Engineer: The target is a core-binding (CB) domain-containing protein from Enterobacterales.

Target sequence: MTFEQLLEEYFFARLLRPDTQSCYCTAVNQFTHWRNVLPAEVTPHMVLEWRHYLLNVRCIKPVSWNHYMRHMRALYNFAIEQGLLEQFINPFQKTSLWESRKKKKTLTRE

Starting minibinder: QSDFLEDIEDLYDEMIEYLDSDGEFSYYYLIEMLEELSRNLNEEEYEIFEKMADKMIELYKEIKRIKNQ

Modelled complex:
Amino acid sequence: MTFEQLLEEYFFARLLRPDTQSCYCTAVNQFTHWRNVLPAEVTPHMVLEWRHYLLNVRCIKPVSWNHYMRHMRALYNFAIEQGLLEQFINPFQKTSLWESRKKKKTLTRE
Amino acid sequence: QSDFLEDIEDLYDEMIEYLDSDGEFSYYYLIEMLEELSRNLNEEEYEIFEKMADKMIELYKEIKRIKNQ
Repeated sequence: MTFEQLLEEYFFARLLRPDTQSCYCTAVNQFTHWRNVLPAEVTPHMVLEWRHYLLNVRCIKPVSWNHYMRHMRALYNFAIEQGLLEQFINPFQKTSLWESRKKKKTLTRE
Repeated sequence: QSDFLEDIEDLYDEMIEYLDSDGEFSYYYLIEMLEELSRNLNEEEYEIFEKMADKMIELYKEIKRIKNQ
């Protein structure tokens, strides 16, 4: 399964405006231009490498990084839920980067 | 819990960023992103999400009102 096929499946399942579809396409294109791999080949380590590349080499804004991550995360959540990818773990979920989960502070107002 | 909360925070930060840059963060985009984030939430998570989504929508509308003045 290619990223193009995954995007087609996602857009068939979601009635999104063209501008929103473009955001998903842009996030995928940013990733695949950096590393030409299939959706099933993406690992959490690759996502960390991509973060480093975007933030430190391309020097994009953190909000732009978070934007790409959120779109890729949603795409992969859909793919895993629908059985389009056989993996159990979304490589774009922050739980793949466990350290932030364990540091949830009791200092926050709940 | 932490995945959806981080996604909401990221969406909020994106919305705020476009306030400063005159970006094209539209009402429909906000709704579509919120709908996607609401998927697969348990009852407790959905209650939290609903309150946060309402506040984000209220903030978006207020900002648009101010900018149209």

All structures and binding effects here are model predictions, not experimental findings.

How do the binder changes E6D and E32Q affect binding?

Analyst: Negatively, by a large predicted margin. In the parent sequence, E6 on helix 1 forms salt bridges with target K94 and R101, while E32 on helix 2 hydrogen-bonds to target T20 and the R17 backbone. Shortening one acid and neutralizing the other may weaken both sites, but the candidate has no reliable pose to show this.

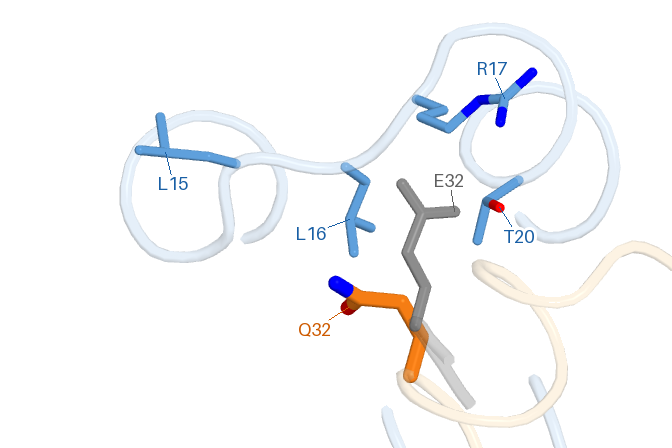
E32Q near target L16, R17 and T20, with the old side chain gray, the new one orange and target residues blue. Throughout, dashed lines are the polar contacts of just the one model drawn; the text goes by what most predictions agree on, which may be fewer bonds.

Engineer: Should I prioritize E17M with Y29D?

Analyst: No, predicted binding falls sharply. Binder E17 pairs with target K61, and Y29 hydrogen-bonds to target H67, R70 and H71. The candidate docks differently, with M17 against target D19 and D29 paired with target R73 and K94. A short aspartate probably cannot replace tyrosine's ring and hydroxyl, though the lost K61 salt bridge may also matter.

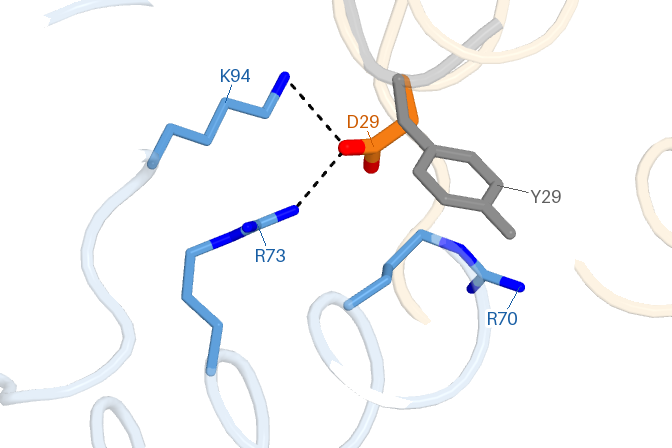
Y29D with target R70, R73 and K94, the old binder overlaid on the new pose.

Engineer: Could L5K and E14D give the binder a tighter hold?

Analyst: No, the modelled hold is looser. Position 5 makes no lasting contact either way. On helix 1, D14 keeps the glutamate's bonds to target H67 and R70 but loses its packing against V63, and binder E32 stops resting against target R17. Glutamate's extra length may help, although its effect cannot be separated from L5K.

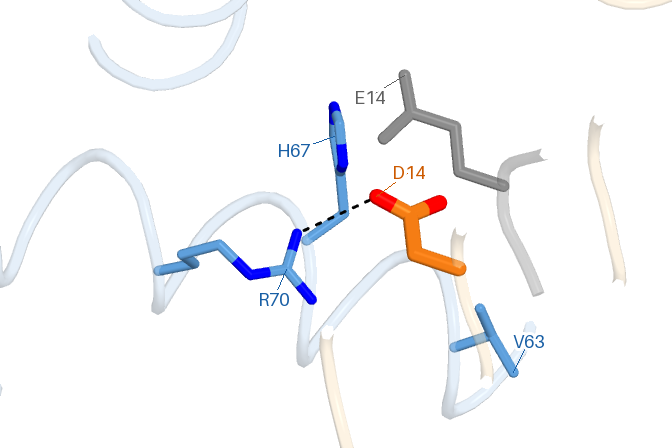
E14D beside target V63, H67 and R70.

Engineer: Is L5M with E36T predicted to strengthen or weaken binding?

Analyst: To weaken it greatly, leaving no dependable pose. Binder L5 has no regular partner, whereas E36 on helix 2 hydrogen-bonds to target Y10, pairs with R14 and lies against A74. Threonine lacks both the charge and the reach, making it the likelier cause.

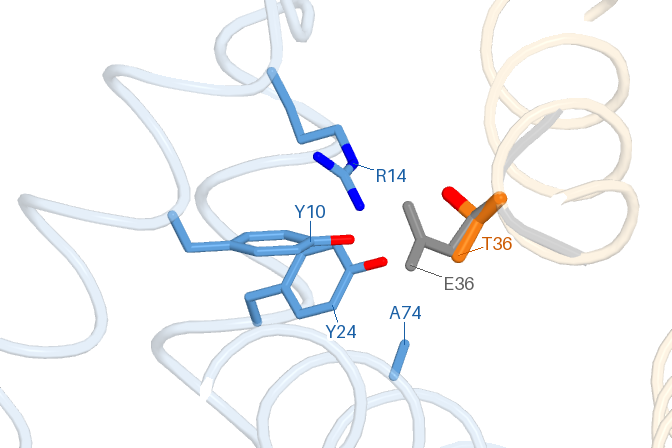
E36T overlaid on the earlier pose, with target Y10, R14, Y24 and A74.

Engineer: What's the effect of E17D plus R39F?

Analyst: Strongly negative in the prediction. Binder E17 reaches target K61 and V63, while loop residue R39 rests against target R14 despite their like charges. Phenylalanine would remove that repulsion, yet this candidate cannot be placed with confidence, so no contacts reveal which change does the harm.

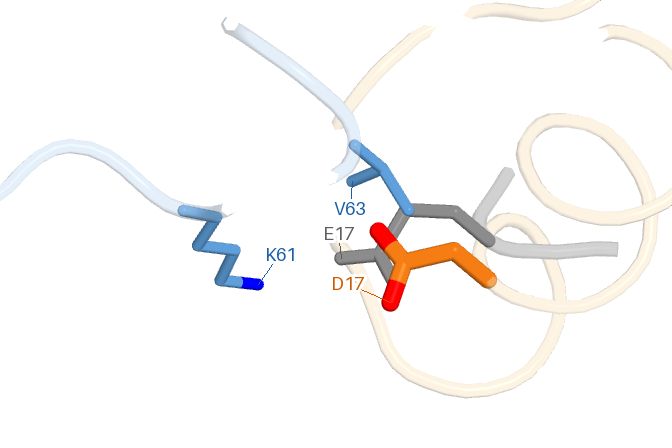
E17D near target K61 and V63.

Engineer: Does D3Q with M33Q deserve priority?

Analyst: Yes, predicted binding rises, and this becomes the parent sequence. D3 on helix 1 only grazes the target, whereas Q3 lies against target R73, Q93 and K94 and hydrogen-bonds to the K94 backbone. On helix 2, Q33 trades methionine's contact with target Y24 for a hydrogen bond to R70. Both amides seem suited to this polar surface, though neither earns the credit alone. Binder E32 loses its packing against target R17.

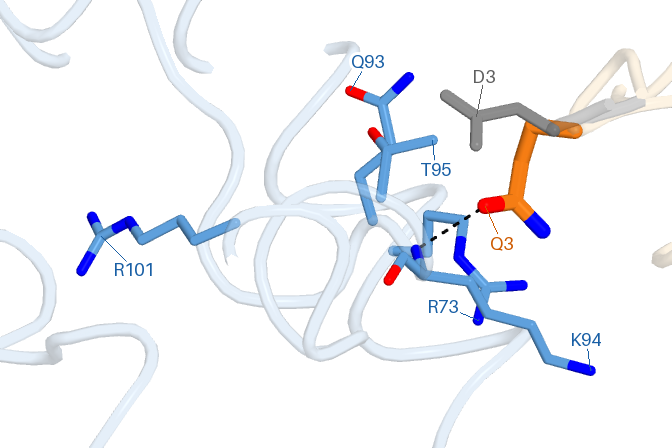
D3Q among target R73, Q93, K94, T95 and R101.

Engineer: Could S21N and Y28G tighten the hold?

Analyst: Yes, a tighter hold is predicted, and both join the parent sequence. Position 21 has no stable contact before or after, and glycine at 28 gives up most of tyrosine's contact with target R17. However, binder S26 gains a hydrogen bond to target D19, Y29 meets target C23, and E32 settles back against target R17, while E36 loses packing against target Y10. Removing the bulky ring may let this end of helix 2 seat better, though S21N could contribute.

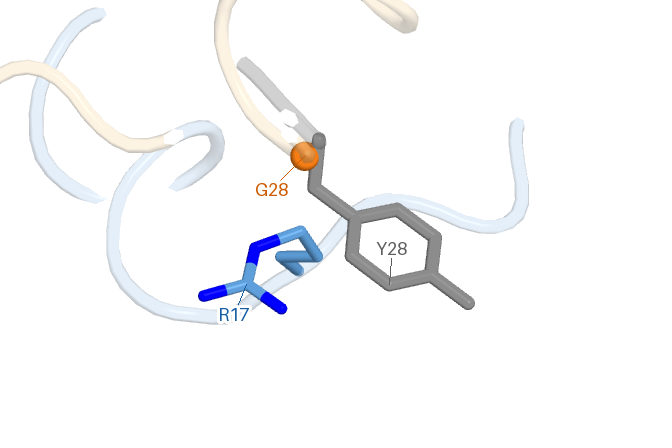
Y28G beside target R17.

Engineer: Would E9A with D10Q strengthen or weaken binding?

Analyst: It is predicted to weaken it. On helix 1, E9 only brushes target R101, while D10 forms a salt bridge with it. Q10 preserves the packing against target N66 but loses that bridge, and A9 has no lasting contact. This basic patch appears to prefer a negative charge.

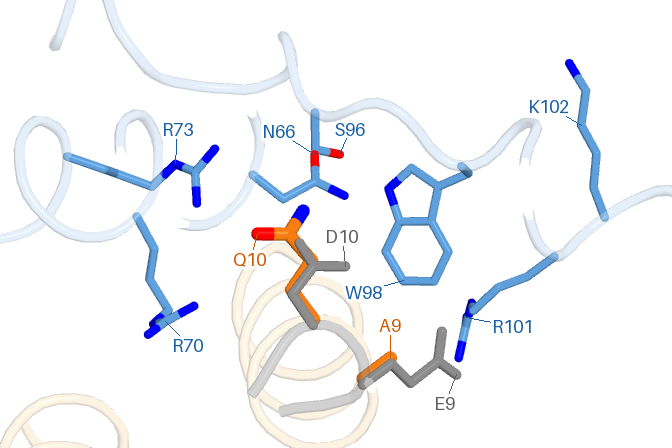
D10Q and E9A with target residues including N66, R70 and R101.

Engineer: What's the effect of E17D with E36A?

Analyst: Negative, with a large computed drop. D17 retains the salt bridge to target K61 but no longer touches V63. A36 gives up target Y10, R14 and A74 and only skims Y24, and binder Y29 loses target H71. Stripping away E36's polar bonds plausibly explains much of this, but E17D also appears in an earlier weak candidate.

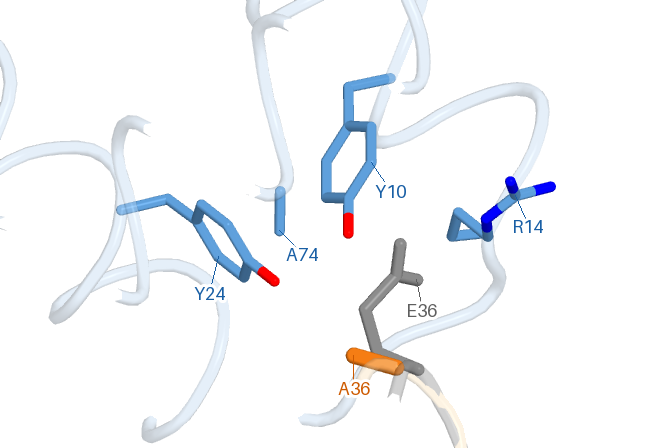
E36A with target Y10, R14, Y24 and A74.

Engineer: Should I put L11Y with E36K high on my list to make?

Analyst: No, expected binding falls steeply, and no trustworthy pose emerges. Lysine would put a positive charge where binder E36 pairs with target R14, and tyrosine might crowd the spot where L11 meets target R70. Either could be responsible, although candidates lacking E36 keep faring badly.

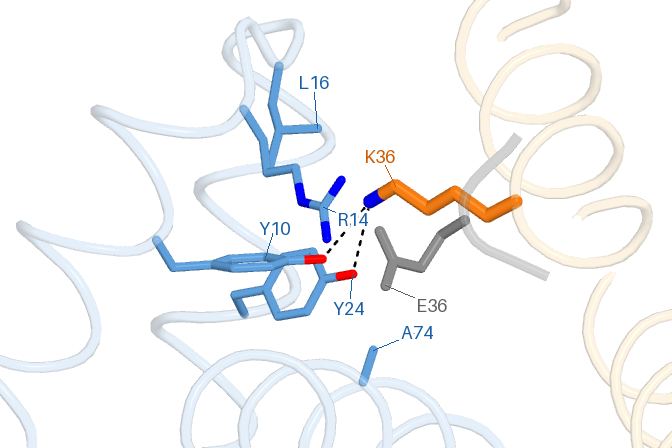
E36K near target Y10, R14, L16, Y24 and A74.

Engineer: Might L5I and E32D give a firmer hold?

Analyst: No, the predicted hold stays similar, so the parent sequence stands. Position 5 still has no regular partner. D32 keeps the contact with target L16 and the hydrogen bonds to T20 and the R17 backbone, which may be enough. Packing against R17 disappears, as do binder Y29's contacts with target H71, at no clear net cost.

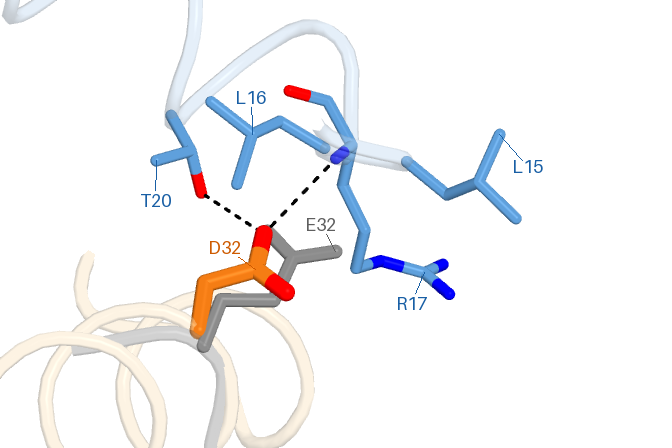
E32D beside target L15, L16, R17 and T20.

Engineer: Is E32D predicted to strengthen or weaken binding when paired with Y12R?

Analyst: Neither; predicted binding stays about the same, and the changes are not kept. Position 12 on helix 1 makes no consistent contact with either side chain. D32 again holds its hydrogen bonds, this time exchanging packing against target R17 for a salt bridge, while binder Y29 loses its hydrogen bond to target H71. The shorter acid seems tolerated.

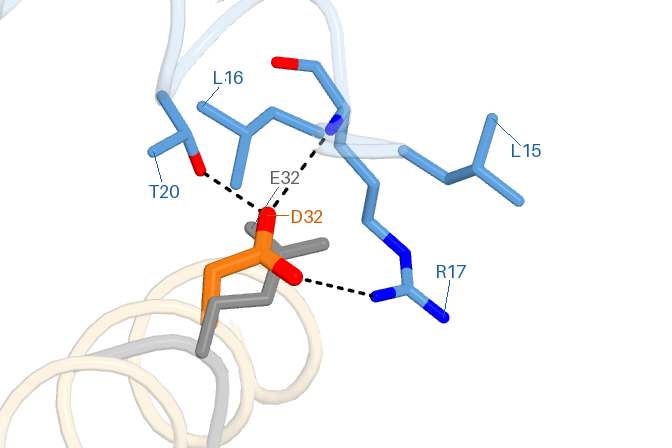
E32D with target L16, R17 and T20.

Engineer: What effect do E14Y and Y29Q have together?

Analyst: A strongly negative one, as modelled. Y14 lies against target V63 and H67 but lacks glutamate's hydrogen bond to H67 and salt bridge to R70. Q29 touches target D19 and T20 without tyrosine's hydrogen bonds to H67, R70 and H71. Both helices thus lose bonds to the same patch, which a new hydrogen bond from binder Y18 to target S64 apparently cannot offset.

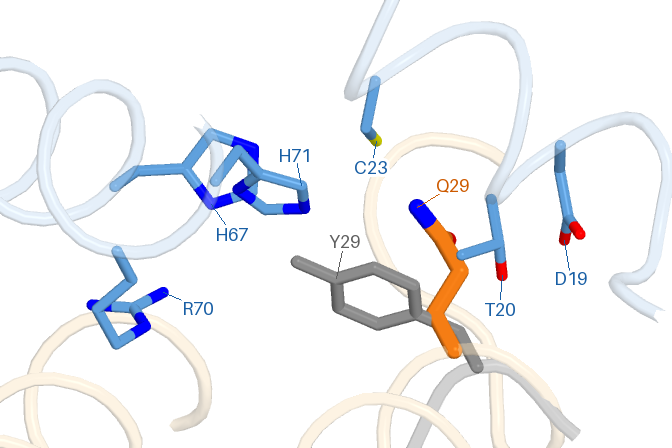
Y29Q among target D19, T20, C23, H67, R70 and H71.

Engineer: Is Q3Y with L37Q worth prioritizing?

Analyst: No, predicted binding is far weaker. Y3 rests along target Q93, K94 and T95 but loses R73 and the hydrogen bond to the K94 backbone. On helix 2, L37 sits against target R70, which Q37 hardly reaches, and binder D7 and L11 lose their packing there too. Leucine may help cradle the arginine's nonpolar stem, though either change could drive the decline.

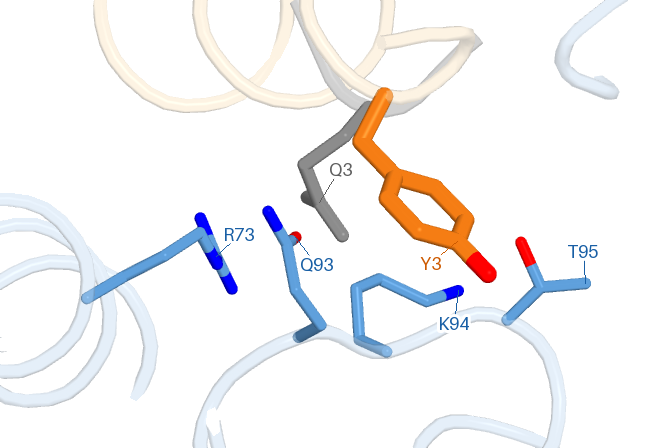
Q3Y near target R73, Q93, K94 and T95.

Engineer: Could E9Q with D10I make the binder hold more tightly?

Analyst: No, a looser hold is expected. Q9 leans on target R101 and I10 on N66 and R70, but D10's salt bridge to R101 is gone. Binder Y29 also loses its hydrogen bond to target H67 and L37 its contact with target R70, while Q33 gains a bond to target Y24. As with E9A and D10Q, removing this pair of acids seems costly, even with added packing.

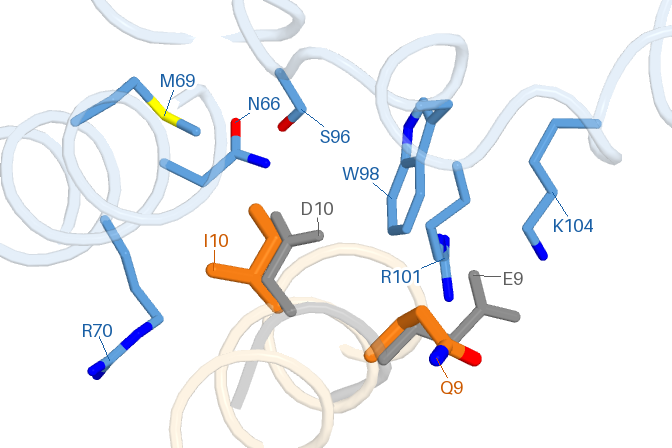
D10I and E9Q with target residues including N66, R70 and R101.

Engineer: Does E32D with Q33E strengthen or weaken predicted binding?

Analyst: Neither; it stays about level, and the parent sequence is retained. E33 turns glutamine's hydrogen bond with target R70 into a salt bridge and also bonds to H71, while D32 pairs with target R17. Meanwhile, binder Y29 loses target H71 and L37 loses target R70, so gains and losses may cancel.

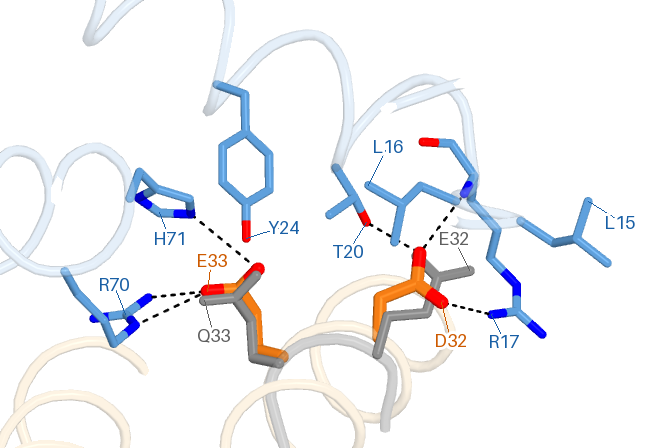
E32D and Q33E with target L16, R17, T20, Y24, R70 and H71.

Engineer: Which design comes out best overall?

Analyst: The one carrying D3Q, S21N, Y28G and M33Q. Its predicted binding is far better than the starting design's, and its interface is modelled with confidence.

Final sequence: QSQFLEDIEDLYDEMIEYLDNDGEFSYGYLIEQLEELSRNLNEEEYEIFEKMADKMIELYKEIKRIKNQ

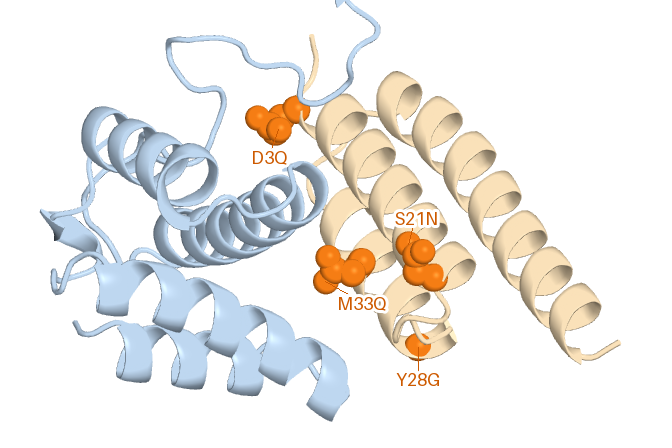
The whole final complex, with the target pale blue, the binder pale orange and side chains that differ from the start as orange spheres.

Engineer: What does this target want from a binder?

Analyst: The predictions favor acids facing its basic side chains: binder D7, D10, E14, E17 and E36 pair with target R73, R101, R70, K61 and R14, respectively. Around target R70, they favor tyrosine at binder position 29, which also bonds to target H67 and H71, leucines at 11 and 37, and a polar partner such as glutamine or glutamate at 33. Glutamine at 3 and either acid at 32 supply hydrogen bonds to the target's backbone, and glycine at 28 may help its neighbors settle.

They disfavor candidates that replace E36 or Y29, shorten E14 or E17, neutralize positions 9 and 10, or swap out those leucines, and they show no gain from candidates varying 5 or 12. Because the changes come in pairs, each preference for a single position remains an inference.